The target is a bacterial TlpA family protein disulfide reductase.

Target sequence: MSRPAAALGLSVLLLACTQQPLATSGELAPAFELERLRGGHVALADLRGKTVLLDFWATWCPPCVIEIPELNALYETERPAGLELLAISVDEGEPEELARWAEEHGIRYPVLLGTTDLAREYGAYQFPFHVLISPDGHVLERLTPGFHDREELRELLERHRKG

Starting minibinder: VFFPFLTEEKFIIFFQSIYNFYKYMYKKLKKAKNSKHPSPHEKKKKEEKYLKKFKKALKYFLKFLPKFIKYFIIYYLKKR

Co-folded model of the target and the binder:
């Protein structure tokens, strides 16, 4: 099934991609494919076309827990507008325990099972840590480390919505 | 909540997270105090909002603090 026509189309697209992109693009976001809490996997590469907000967090990080209601509110209002909010946990315990914890704390947004190594690839040495990724897979902005309320997170999204 | 895999990195993240939260709260309270023409009612309401968040974060911090201290003692003894 046919690779000849698809391969030629891909080759032409690759040649077109050697043209310089618009100057506002940041660095290419580090790739990942992570297990999602309650089943499935999420690969960053599959989210092209969507704005992605990453939240690096842990259950043992007190301001991360305080941020849960803010992220719930943000997710509720921004998901219909095309936001992909992904909360990447660095908890290393049993996934089922994290799932119970998330339910008890009312997390309504997707939670992915990550690692501190992946967090370091994004520059997340202090938690919570937020990274905004463009629909073409480039880092738009890293917020200052620590807690941000829903107003600050909405301002982050608004700064880049018009782009 | 679970702590099967404590590391030096997680120890540092834990303490830095609360320090950063303290700085955030202080900055927000300072900004509220320094706004031109703040009403006394709005100032008090913002202070209560941030104090409530800080007290809740402190509760979680104190919940996990003994586990991190235990890890530090074990880690320190193991390195020696």

Every structure and binding outcome here is predicted rather than measured.

We begin with F2→M, in the binder's N-terminal loop, where the phenylalanine lies against the target's D91, G93, E97 and L98. The mutant scores level with the starting design, which remains the current lead. Methionine makes no lasting contact, so the ring's interactions probably count for little.

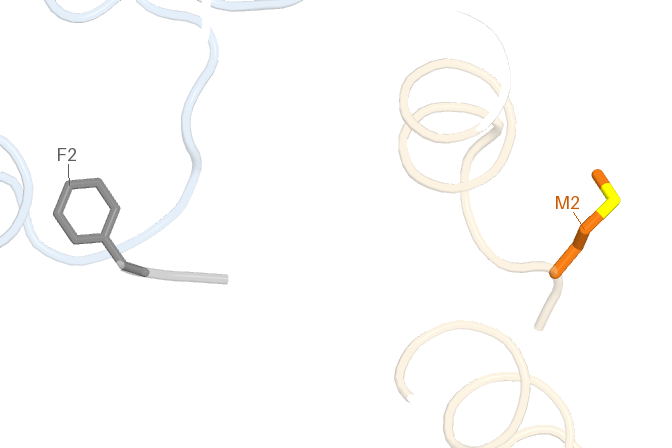
F2→M, with the old side chain gray and the new one orange; target residues, blue when drawn, are too distant to appear. Throughout, dashed lines are the polar contacts of just the one model drawn; the text follows the consensus of the predictions, so the two can differ.

Next comes K56→R/Y60→L/F64→Q in helix 2. K56 touches target I66, Y60 rests on target P62 and V65 and hydrogen-bonds to H105, and F64 meets target T59 and W60. The calculation favors the trio, which becomes the current lead. R56 keeps I66, L60 keeps P62 and V65 without the hydrogen bond, and Q64 keeps only W60. Large aromatics seem unnecessary here, though no single mutation can take the credit.

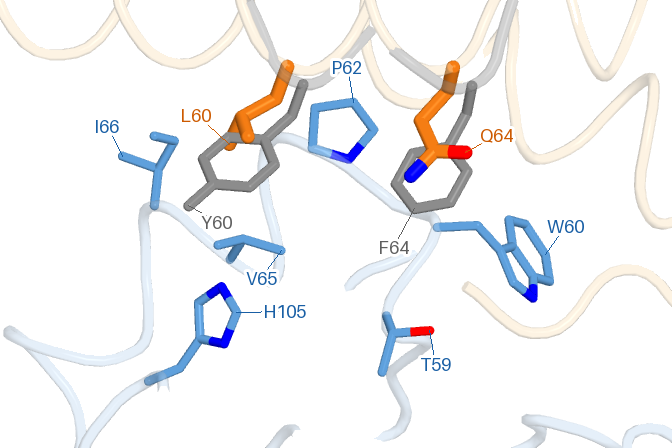
Y60→L and F64→Q beside target T59, W60, P62, V65, I66 and H105.

P38→L replaces a loop proline that has no steady hold on the target. It scores above the current lead and is carried forward. Leucine makes no stable contact either, so the interface does not explain the gain.

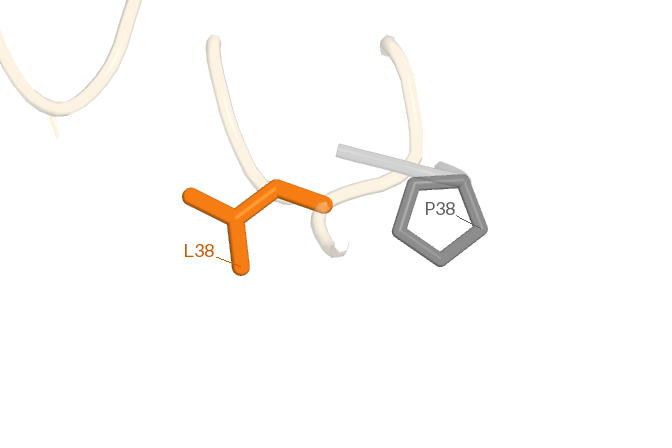
P38→L, with no target residue near enough to draw.

In helix 1, S17→D changes a serine that sits against target P63. The result is about even, and serine stays. Aspartate keeps P63 and reaches target F127, hydrogen-bonding to its backbone, while binder F14 loses target W60. The gain and loss may cancel.

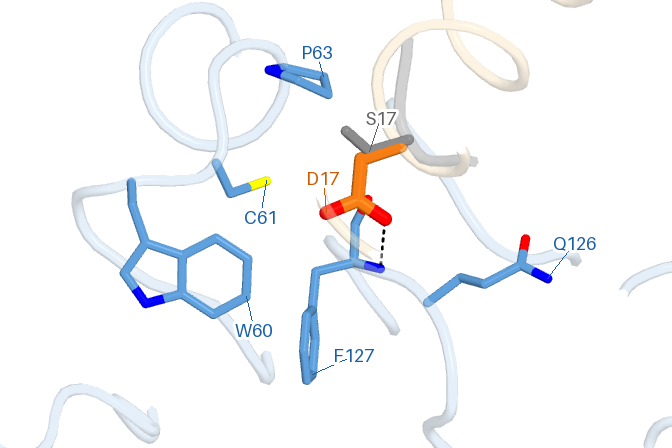
S17→D among target W60, C61, P63, Q126 and F127.

A57→G removes a helix 2 methyl group that rests on target I66. This step is disfavored and dropped. Glycine only grazes target P62 and I66, so it probably gives up useful packing, and its flexibility may also loosen the helix.

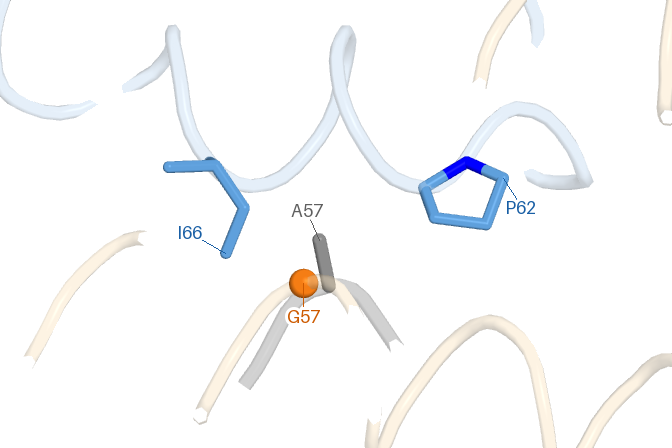
A57→G with target P62 and I66.

F21→W enlarges a helix 1 ring lying against target P63 and F147. It scores below the current lead. Tryptophan touches the same residues, so the contacts offer no explanation; perhaps the bulkier indole fits this hydrophobic patch less comfortably.

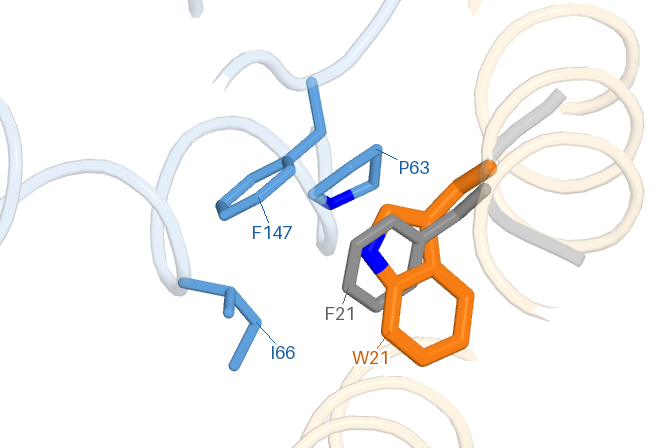
F21→W with target P63, I66 and F147.

Back in the N-terminal loop, L6→G removes a side chain that leans on target E92. The calculation is indifferent, and leucine is retained. Glycine loses the contact, which suggests it is dispensable.

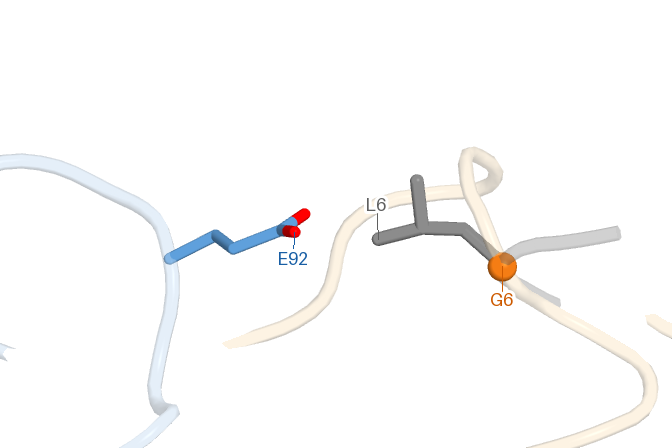
L6→G beside target E92.

Next door, F5→K replaces a phenylalanine with no consistent contact in this model of the current lead. The two designs score alike, so the lead stands. Lysine merely brushes target E92, and elsewhere binder Y50 gains a hydrogen bond to target D149, with no evident benefit.

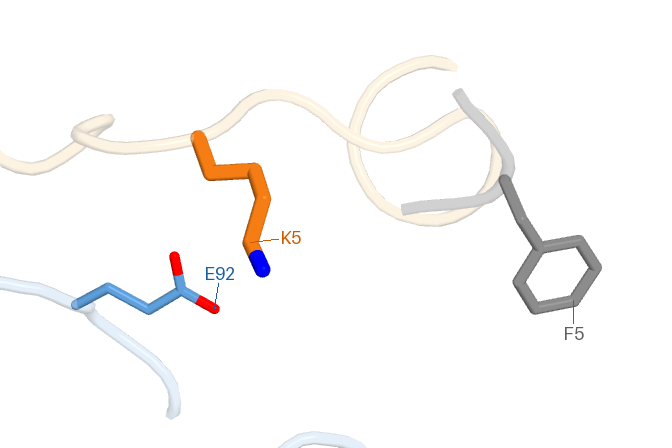
F5→K beside target E92.

K10→Q/A57→P/Q64→M spans both helices. K10 lies against target W60 and forms a salt bridge with E92, A57 touches target I66, and Q64 also meets W60. The combination scores far below the current lead. Q10 keeps W60 but loses E92, P57 still touches I66, and M64 adds target P62. Elsewhere, binder L6 gains W60 and binder K53 loses I66. The missing salt bridge and a proline disrupting the helix's backbone hydrogen bonds are both plausible causes, but this step cannot separate them.

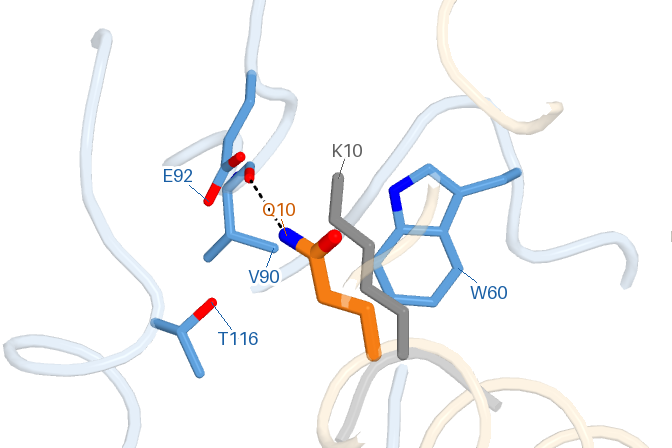
K10→Q among target W60, V90, E92 and T116.

N20→A/R56→A/F68→E alters an asparagine hydrogen-bonded to target Q126, an arginine against target I66 and a ring against target W60. The calculation strongly disfavors it. A20 touches Q126 without the hydrogen bond, while A56 and E68 scarcely reach their old partners. Binder S17 gains a hydrogen bond to the target's F127 backbone and binder K53 meets target F147, apparently too little compensation. Any of the losses could matter, as could putting a carboxylate where a ring covered W60.

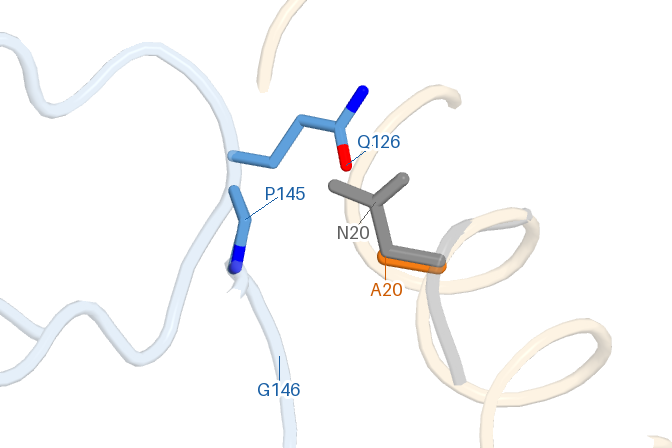
N20→A with target Q126, P145 and G146.

K10→F changes only the lysine that lies along target W60 and pairs with E92. The mutant scores below the current lead and is set aside. Phenylalanine keeps W60 but loses E92, and binder F14 and F61 both come off target P62. Since glutamine also forfeits the salt bridge, the likely reading is that this position needs a positive tip as well as a nonpolar stem.

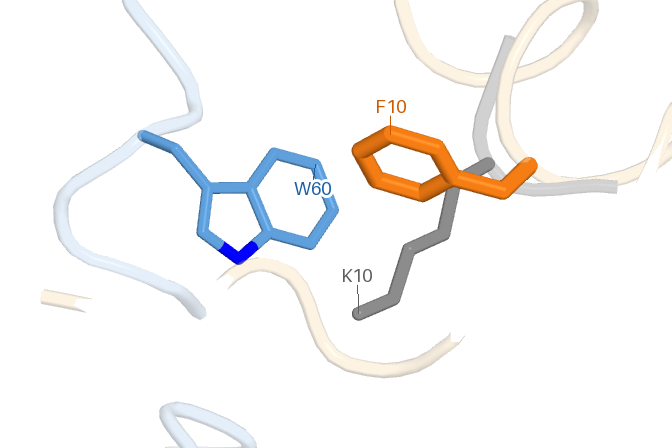
K10→F beside target W60.

F3→D acts on a loop residue that touches target W60 in the starting design but has no stable partner in the current lead. The mutation is favored and joins the lead. Aspartate makes no persistent contact either, leaving the gain unexplained, though a charged group may suit an exposed loop better than a ring.

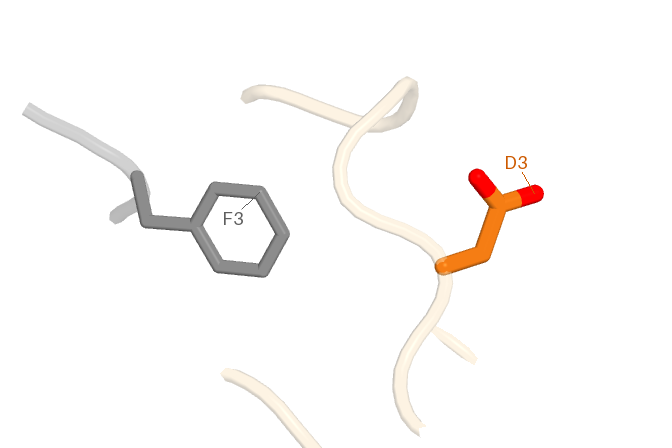
F3→D, with no target residue close enough to show.

At the binder's C-terminus, R80→L swaps an arginine that does not engage the target. The outcome is essentially unchanged, and arginine stays. Leucine also finds no partner, as one might expect outside the interface.

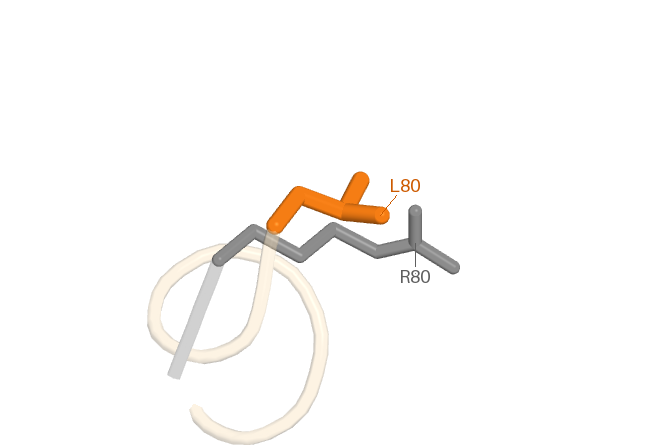
R80→L, with no target residue within drawing range.

K53→L replaces a helix 2 lysine that touches target I66 and forms a salt bridge with E70. It scores on a par with the current lead and is not adopted. Leucine loses the bridge and only skims I66, which binder F21 also releases. This ion pair therefore looks less important than the one with target E92.

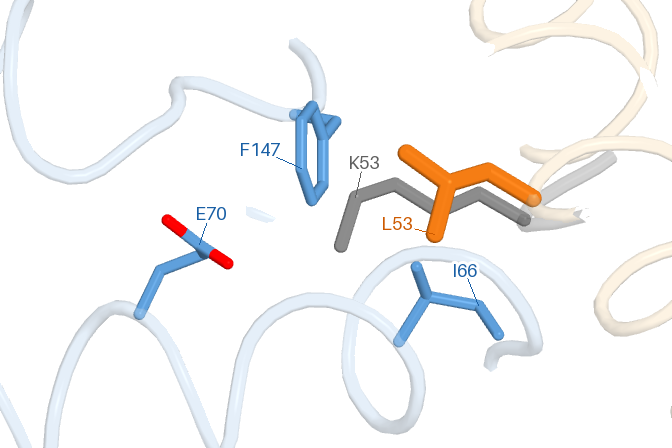
K53→L with target I66, E70 and F147.

L6→K/K53→L/F54→Y again replaces the lysine facing target I66 and E70, along with L6 and F54, neither in steady contact in this comparison. The set is disfavored. K6 forms a salt bridge with target D117, L53 keeps I66 but not E70, and Y54 stays unengaged. Against target E92, binder K10 gains packing and binder F5 loses it. Because K53→L alone is neutral, the cost probably comes from the other mutations or the combination.

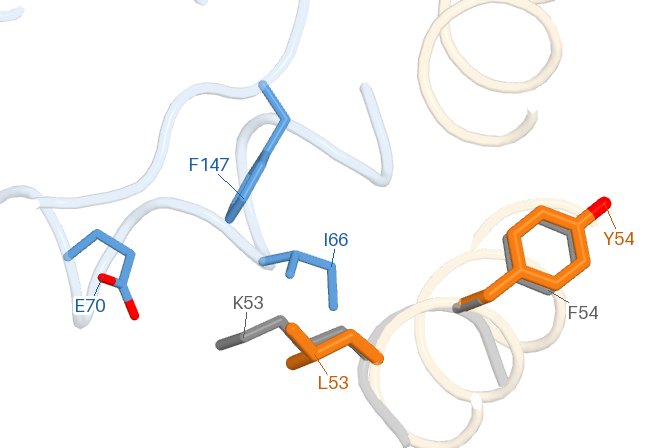
K53→L and F54→Y with target I66, E70 and F147.

The best design carries F3→D/P38→L/K56→R/Y60→L/F64→Q. It scores far above the start, and its interface is predicted with confidence.

Final sequence: VFDPFLTEEKFIIFFQSIYNFYKYMYKKLKKAKNSKHLSPHEKKKKEEKYLKKFKRALKLFLKQLPKFIKYFIIYYLKKR

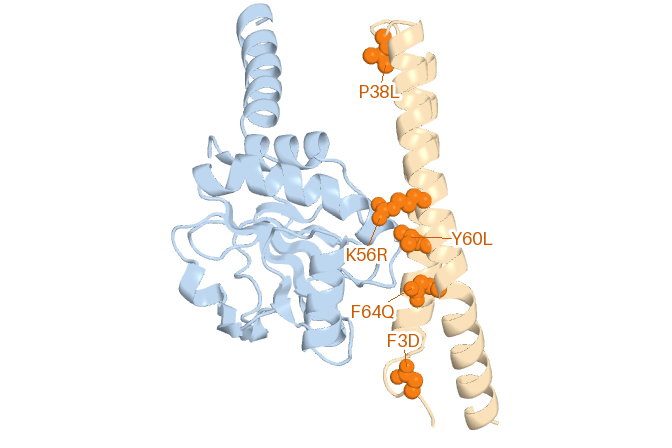
The final complex, with the target pale blue, the binder pale orange and side chains that differ from the start as orange spheres.

The predictions favor a binder that covers the target's hydrophobic W60, P62, P63, I66, F127 and F147 with well-fitted nonpolar side chains. Helix 1 supplies I13, F14, F21 and Y24, and helix 2 supplies A57, L60, F61 and F68. The clearest preferences are for lysine at binder position 10, pairing with target E92, phenylalanine over tryptophan at 21, and alanine over glycine at 57. Leucine at 60 and glutamine at 64 suffice alongside R56.

Polar contacts surround this core: binder E9 with target R120, binder N20 with target Q126, and binder Y24 and K28 with target E152, although none is tested alone. The calculations argue against glycine and probably proline at 57, against removing the charge at 10, and against giving up N20, R56 and F68 together. An added hydrogen bond or salt bridge is no guarantee of better predicted binding, while loop positions without steady contacts, such as 3 and 38, can improve it.